The target is a DUF739 family protein from Dialister invisus.

Target sequence: MVNLKKLNQSIIQSGVKKEYIAKELGITSQALYNKLKGKVEFKVSEVYNISKILRLTQEDITSIFFTQNVEFKSTKKVR

Starting nanobody (VHH) sequence: EVQLVESGGGLVQAGGSLRLSCAASGFTSSIYDTYWYRQAPGKEREWVAAILFFDLTVYADSVKGRFTISRDNSKNTVYLQMNSLKPEDTAVYYCNVVADDDDDGNVQYWGQGTQVTVSS

In silico complex, binder last:
Amino acid sequence: MVNLKKLNQSIIQSGVKKEYIAKELGITSQALYNKLKGKVEFKVSEVYNISKILRLTQEDITSIFFTQNVEFKSTKKVR
Amino acid sequence: EVQLVESGGGLVQAGGSLRLSCAASGFTSSIYDTYWYRQAPGKEREWVAAILFFDLTVYADSVKGRFTISRDNSKNTVYLQMNSLKPEDTAVYYCNVVADDDDDGNVQYWGQGTQVTVSS
């Protein structure tokens, strides 16, 4: 589960505009809004890129994006 | 196609060590997260450790200080070094990878598992 409160706090503290984040992720501002509200999950690559944009420390990445909330969906499962 | 193959399991005495391997093939991107899970008989599958895309590692409290996860990108292999093993660590260990789905969201891949048995 992404800690959306901490993520939003990190965006505010960074001073980076949400419009710029959306552009860099290659998504619309509305799509980013839905992800920040928890309605749509971040892709693994989006987590990587937003972490770079916000210059998050390893501690921040761990506390915000702790792993279990990206594990749930599979269109193919390898046994 | 993406395939994950776990290896390195076996029977070991309490206090011993094992190194598990998760060899991945068929991936075209280096941006993916790798997890180790384990499932003991009659119990729910539980998360053990993860190595994220920045080689950032995270551990369950029950294994901190005893287990170390690492990655060798040249071999597309993730390792789980398990030291100071206890009978409670007995389980089938599964490798799990999460990556971007082509169409939407994320996709998971699972290996077949490797048995770890720790005798007292």

All target–binder structures here are computed models, and the binding outcomes are predicted from them rather than measured.

## Design 1: L52->A

The mutation L52->A in the binder's CDR2 is predicted to impair binding severely relative to the starting sequence, the first baseline. L52 has no stable target contact, yet the alanine variant cannot be placed reliably on the target. Direct contacts do not explain the loss; leucine may instead support the loop's shape. The baseline is unchanged.

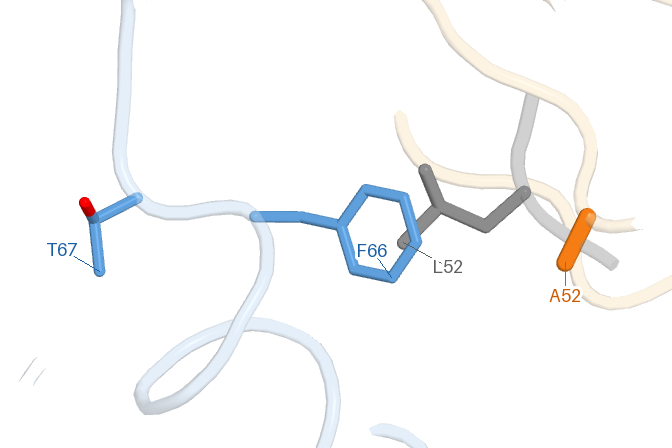
Binder L52->A near target F66 and T67, with the old side chain gray, the new one orange and target residues blue. Here and below, any dashes link polar atoms that lie close in one sampled model; the discussion ignores those that don't recur across predictions.

## Design 2: L52->W, V107->T

Combining L52->W in CDR2 with V107->T in CDR3 gives a far poorer predicted binder. Baseline V107 only grazes target T75, and the variant has no dependable binding orientation. Position 52 may tolerate neither a much smaller nor a much larger side chain, although the threonine could also contribute. Neither mutation is kept.

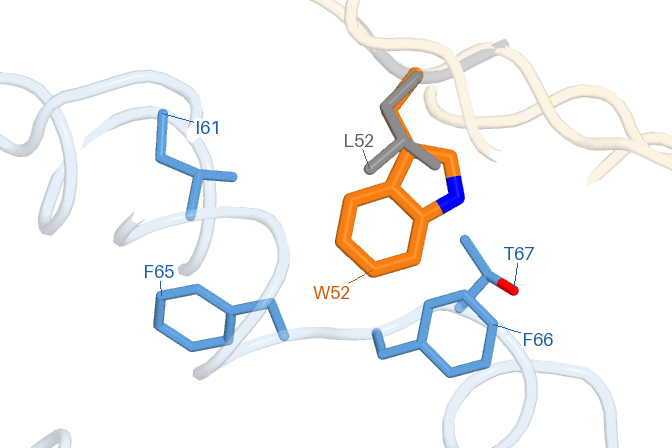
Binder L52->W, overlaid on the earlier pose, with target I61, F65, F66 and T67.

## Design 3: L56->I, R58 in place of V58

The CDR2 mutations L56->I and V58->R are together expected to help. Isoleucine keeps leucine's packing against target Q58 and I61, while binder position 58 exchanges target F66 for V70. Elsewhere, binder W47, F53 and N106 gain packing on target V70, I61 and F72, respectively. The benefit may thus reflect a closer overall fit, and this design becomes the baseline.

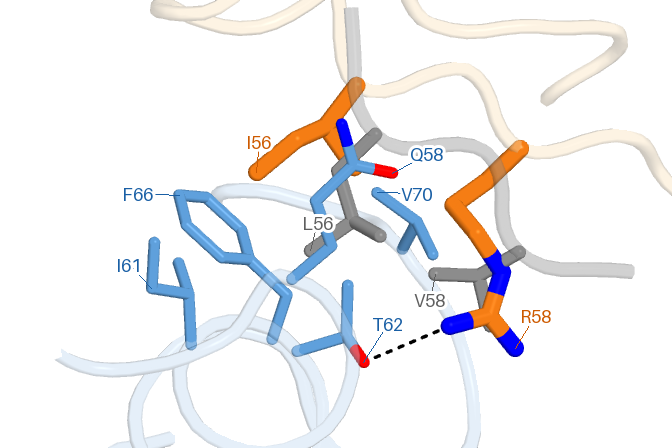
Binder L56->I and V58->R with target Q58, I61, T62, F66 and V70.

## Design 4: F54->E, G105->Y

F54->E in CDR2 with G105->Y in CDR3 is expected to hurt greatly. Baseline F54 lies against target Y48, K52 and I61, whereas G105 hardly meets target K43. The variant yields no reliable complex and is dropped. Burying a carboxylate against a largely nonpolar surface is a plausible cause, though the mutations are not separated.

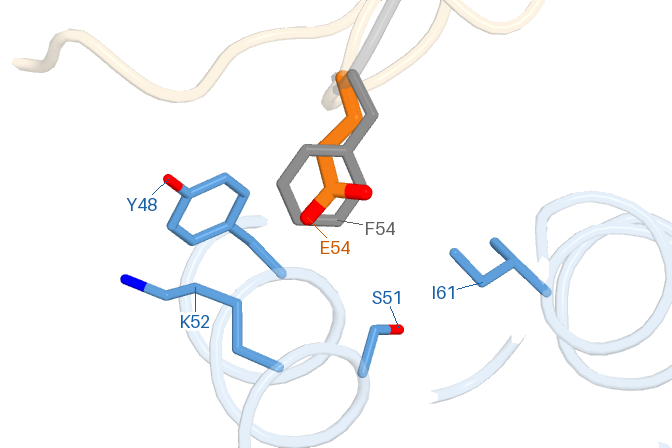
Binder F54->E, overlaid on the earlier pose, with target Y48, S51, K52 and I61.

## Design 5: L52->V, D100->Q, N106->W

L52->V in CDR2, with D100->Q and N106->W in CDR3, is predicted to impair binding sharply. In the baseline, L52 now rests on target F66, D100 hydrogen-bonds to target S45 and the V44 and S45 backbone, and N106 bonds to target E41 and the F42 and V44 backbone.

No trustworthy arrangement emerges for the variant, which is discarded. Backbone hydrogen bonds need precise geometry that larger side chains probably disrupt, but no single mutation can be blamed.

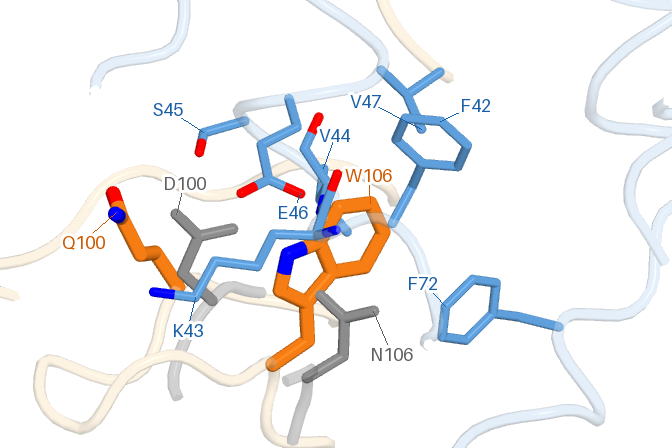
Binder N106->W and D100->Q, overlaid on the earlier pose, with target F42 through V47 and F72.

## Design 6: Y32->F, G105->Y

With Y32->F in CDR1 and G105->Y in CDR3, the nanobody is a poorer predicted binder. Both positions previously made marginal contact; now F32 packs against target V44, S45 and Y48, and Y105 against target K43 and K76. However, binder I31 loses the very patch that F32 takes, so that gain may be only an exchange. The baseline stays. Because Y105 permits a modeled complex here, F54->E looks the likelier problem in design 4.

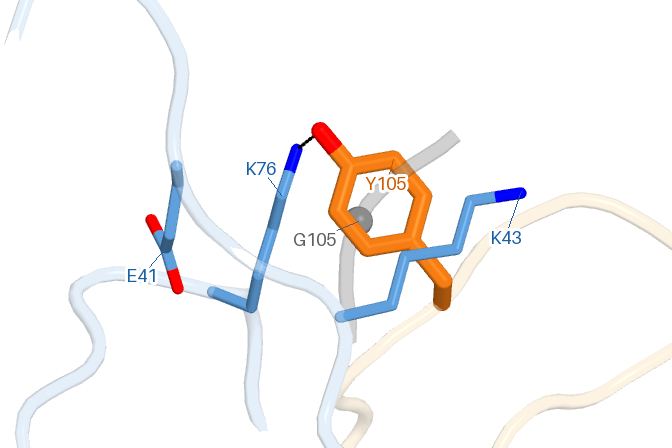
Binder G105->Y with target E41, K43 and K76.

## Design 7: D33->V

The single CDR1 mutation D33->V is predicted to improve binding. Aspartate only skims target V44 and F66, while valine packs against the F66 ring. A small hydrophobic side chain probably suits these nonpolar neighbors better than a charge that must shed water without gaining a partner. V33 joins the baseline.

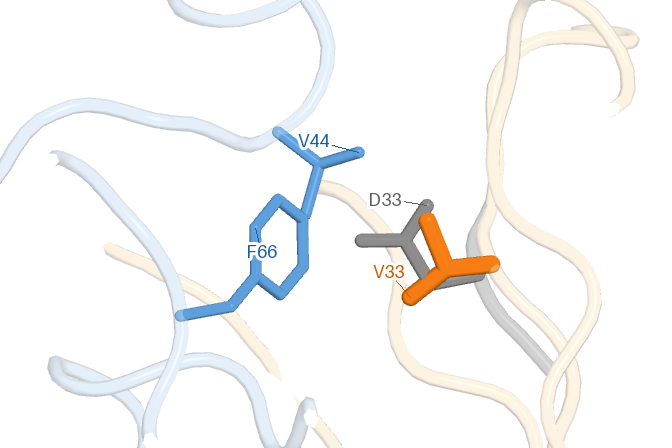
Binder D33->V with target V44 and F66.

## Design 8: V98->I

V98->I in CDR3 leaves predicted binding essentially unchanged. Valine contacts target F72, and the slightly longer isoleucine contacts target K76 instead. The exchange of partners apparently brings no net benefit, so the baseline retains valine.

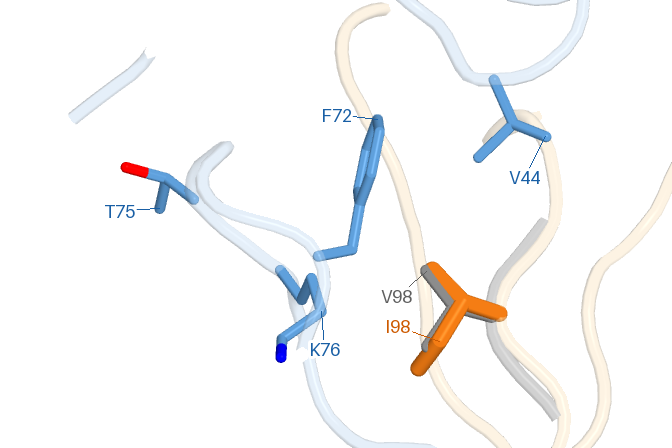
Binder V98->I with target V44, F72, T75 and K76.

## Design 9: V98->I, A99->V, V107->A

The CDR3 combination V98->I, A99->V and V107->A produces a better predicted binder. I98 keeps valine's contact with target F72 and adds V44 and K76. Position 99 remains at the fringe of target V44, while A107 gives up packing on target K77. Binder D100 also loses its hydrogen bond to the target V44 backbone.

Since V98->I alone is neutral, the accompanying mutations appear necessary, perhaps letting the loop seat isoleucine more fully. All three enter the baseline.

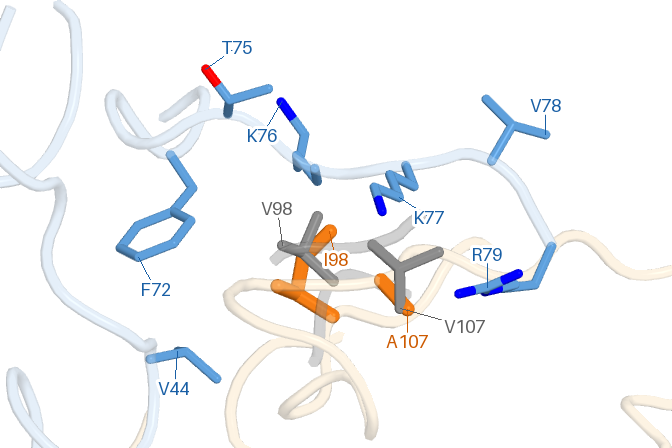
Binder V107->A and V98->I with target V44, F72 and T75 through R79.

## Design 10: V33->P, I56->L, R58->V

V33->P in CDR1, with the CDR2 reversions I56->L and R58->V, is expected to hurt. Proline retains target F66 and adds V44, but L56 loses target I61, as does binder F53. V58 still touches target V70 but lacks the salt bridge that baseline R58 now forms with target E59. The lost charge pair may matter, as may proline's backbone constraint. The set is rejected.

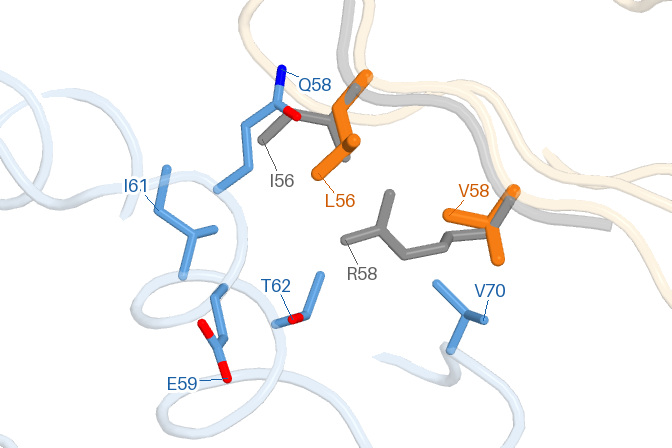
Binder I56->L and R58->V with target Q58, E59, I61, T62 and V70.

## Design 11: I56->L

On its own, I56->L in CDR2 is expected to neither help nor hurt. Both isomers pack against target Q58 and I61, so their branching seems unimportant here. This points to arginine as the likelier source of the gain in design 3. The baseline keeps I56.

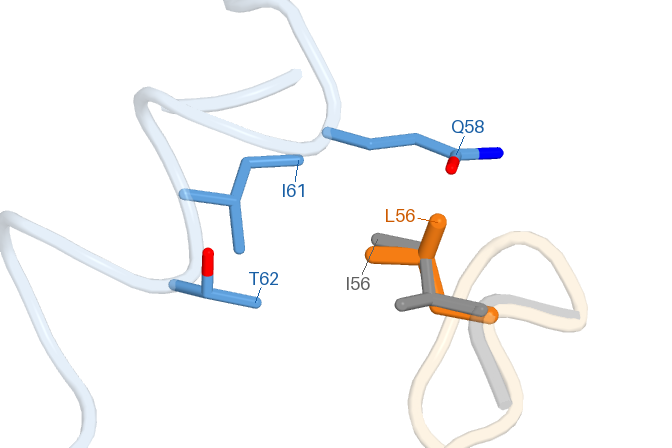
Binder I56->L with target Q58, I61 and T62.

## Design 12: I56->L, R58->V, D101->E

A design carrying I56->L and R58->V in CDR2 and D101->E in CDR3 is a much poorer predicted binder. L56 preserves its packing and adds target T62, but the salt bridges from binder R58 to target E59 and from binder D101 to target R79 disappear. Glutamate keeps the charge yet only brushes target K43 and K76, suggesting that length matters too. With I56->L neutral alone, the other mutations probably account for the loss. None is retained.

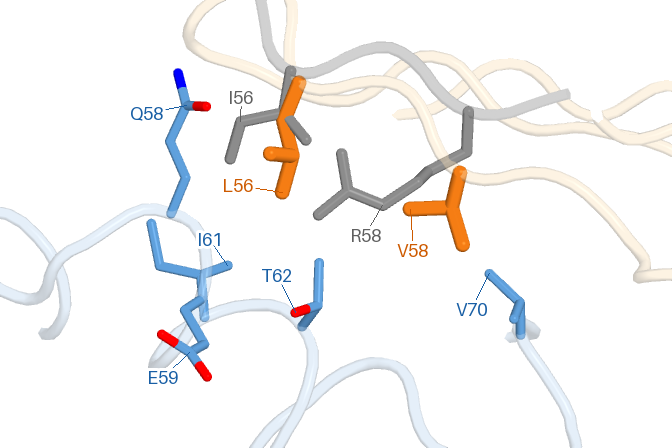
Binder I56->L and R58->V beside target Q58, E59, I61, T62 and V70.

## Design 13: D103->W, N106->W

Introducing D103->W and N106->W into CDR3 is predicted to impair binding greatly. W103 forfeits the salt bridge to target K77. Baseline N106 hydrogen-bonds to the target backbone at F42, V44, T75 and K77; tryptophan replaces these bonds with one to target E41 and packing on V44, F72 and S74. Aromatic bulk appears a poor substitute for these polar interactions, and the baseline stands.

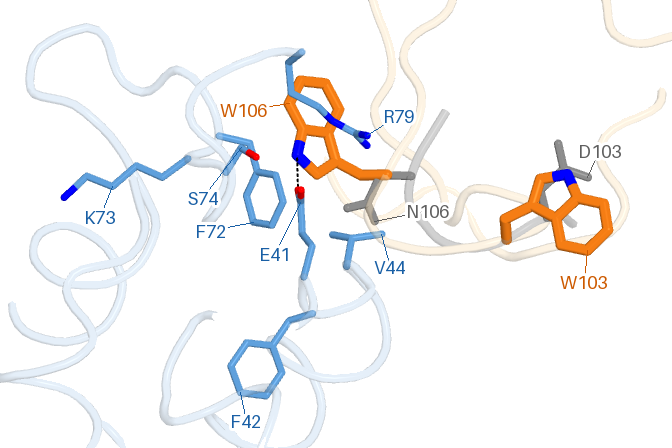
Binder N106->W and D103->W with target E41, F42, V44, F72, K73, S74 and R79.

## Design 14: Y109->Q

Y109->Q, at the end of CDR3, is expected to hurt severely. Tyrosine lies against target R79, whereas glutamine has no persistent contact. An aromatic face suits arginine's flat, charged group, which may explain the preference. The effect also reaches CDR1: binder Y32, which by now covers target V44, S45 and Y48, yields that patch to I31. Tyrosine is retained.

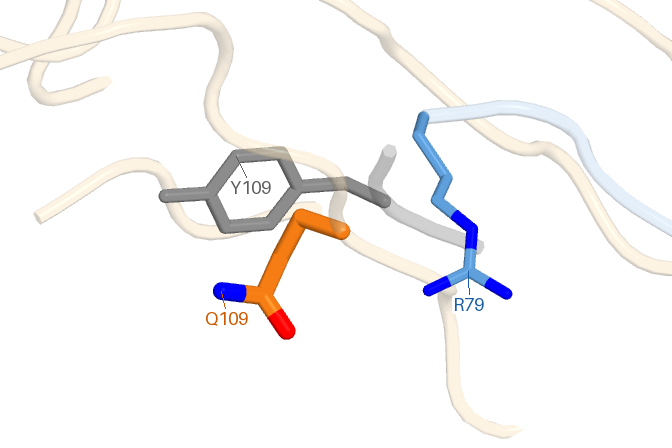
Binder Y109->Q with target R79.

## Design 15: Y35->F

The CDR1 mutation Y35->F makes a poorer predicted binder. Phenylalanine preserves the ring's packing on target V70 and E71 but cannot hydrogen-bond to the target backbone at V70 and F72. Because only the hydroxyl is removed, those bonds are the likely reason tyrosine is preferred. Y35 stays in the baseline.

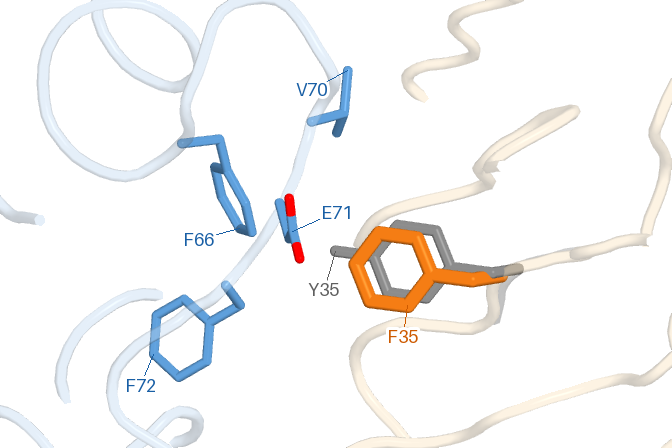
Binder Y35->F with target F66, V70, E71 and F72.

## Design 16: Y35->K, F53->I, I56->T

Together, Y35->K in CDR1 and F53->I and I56->T in CDR2 are predicted to impair binding heavily. K35 keeps only packing on target V70, losing E71 and the backbone hydrogen bonds. I53 holds target V47, Y48 and I61 but misses F66, and the smaller, more polar T56 loses target I61. The penalty may be cumulative, and the design is set aside.

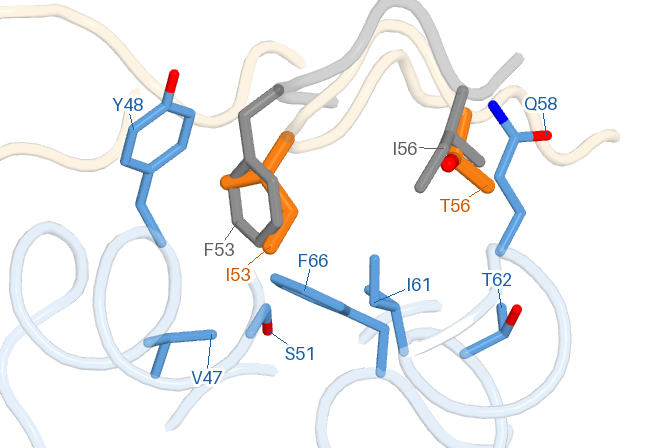
Binder F53->I and I56->T with target V47, Y48, S51, Q58, I61, T62 and F66.

## Design 17: V99->A, D101->G, Q108->E

The CDR3 mutations V99->A, D101->G and Q108->E are expected to hurt. Position 99 remains peripheral, but glycine removes the salt bridge to target R79. Baseline Q108 packs against target K76 and V78 and pairs its backbone with K77 and R79; E108 barely reaches this segment despite its complementary charge. A shifted or more flexible loop could explain the lost pairing. The baseline is kept.

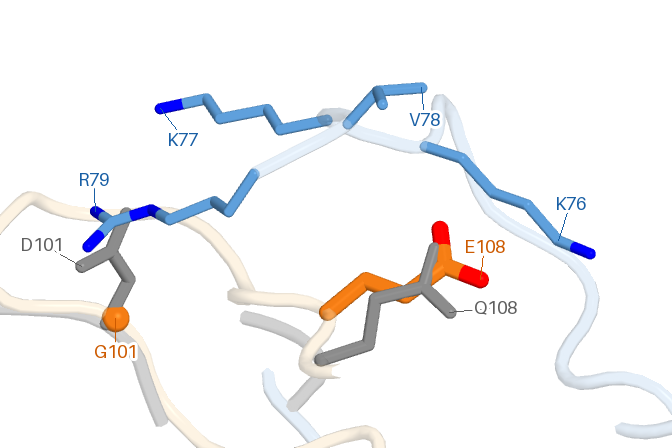
Binder Q108->E and D101->G with target K76, K77, V78 and R79.

## Design 18: F54->M, G105->E

Pairing F54->M in CDR2 with G105->E in CDR3 yields a poorer predicted binder. Methionine maintains contact with target Y48, S51 and K52 but loses I61. Binder E105 and D104 gain salt bridges to target K77 and K43, respectively. These apparently fail to offset the loss of the aromatic ring, of glycine's flexibility, or both, and neither mutation is adopted.

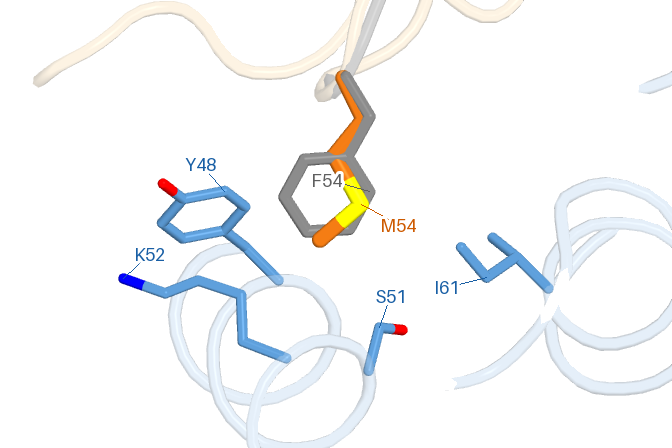
Binder F54->M with target Y48, S51, K52 and I61.

## Final design and target preferences

Design 9 is the best overall and a far better predicted binder than the start. It carries D33->V, L56->I, V58->R, V98->I, A99->V and V107->A.

Final sequence: EVQLVESGGGLVQAGGSLRLSCAASGFTSSIYVTYWYRQAPGKEREWVAAILFFDITRYADSVKGRFTISRDNSKNTVYLQMNSLKPEDTAVYYCNVIVDDDDDGNAQYWGQGTQVTVSS

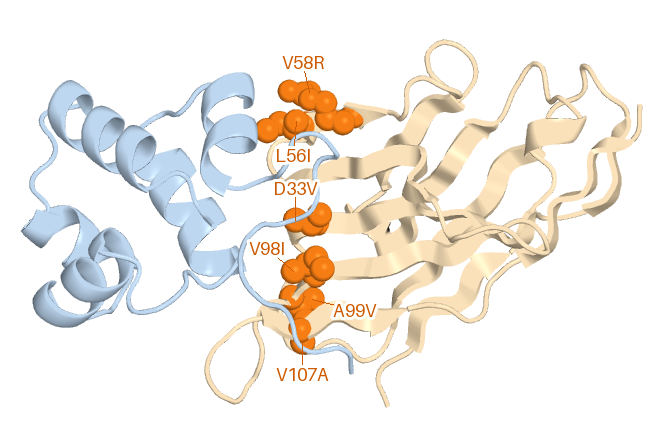
The final complex, with the target pale blue, the binder pale orange and side chains that differ from the start as orange spheres.

The predictions favor hydrophobic coverage of target V47, Y48, I61 and F66. On the binder, this means aromatic rings at 53 and 54, valine at 33, leucine at 52, and either isoleucine or leucine at 56. Binder Y32 and I98 extend the packing to target V44, though isoleucine is favored only alongside V99 and A107.

Along the target's exposed backbone, the models favor well-placed hydrogen bonds from the binder's Y35 hydroxyl, the short polar D100 and N106, and the Q108 backbone. Binder R58, D101 and D103 complement the charges of target E59, R79 and K77, respectively, and Y109 gives target R79 an aromatic partner.

The predictions argue most directly against alanine at binder position 52, aspartate at 33, removing the hydroxyl at 35 and glutamine at 109. Combined mutations also caution against a charge at 54, tryptophan at 106, replacing G105, and giving up the existing salt bridges.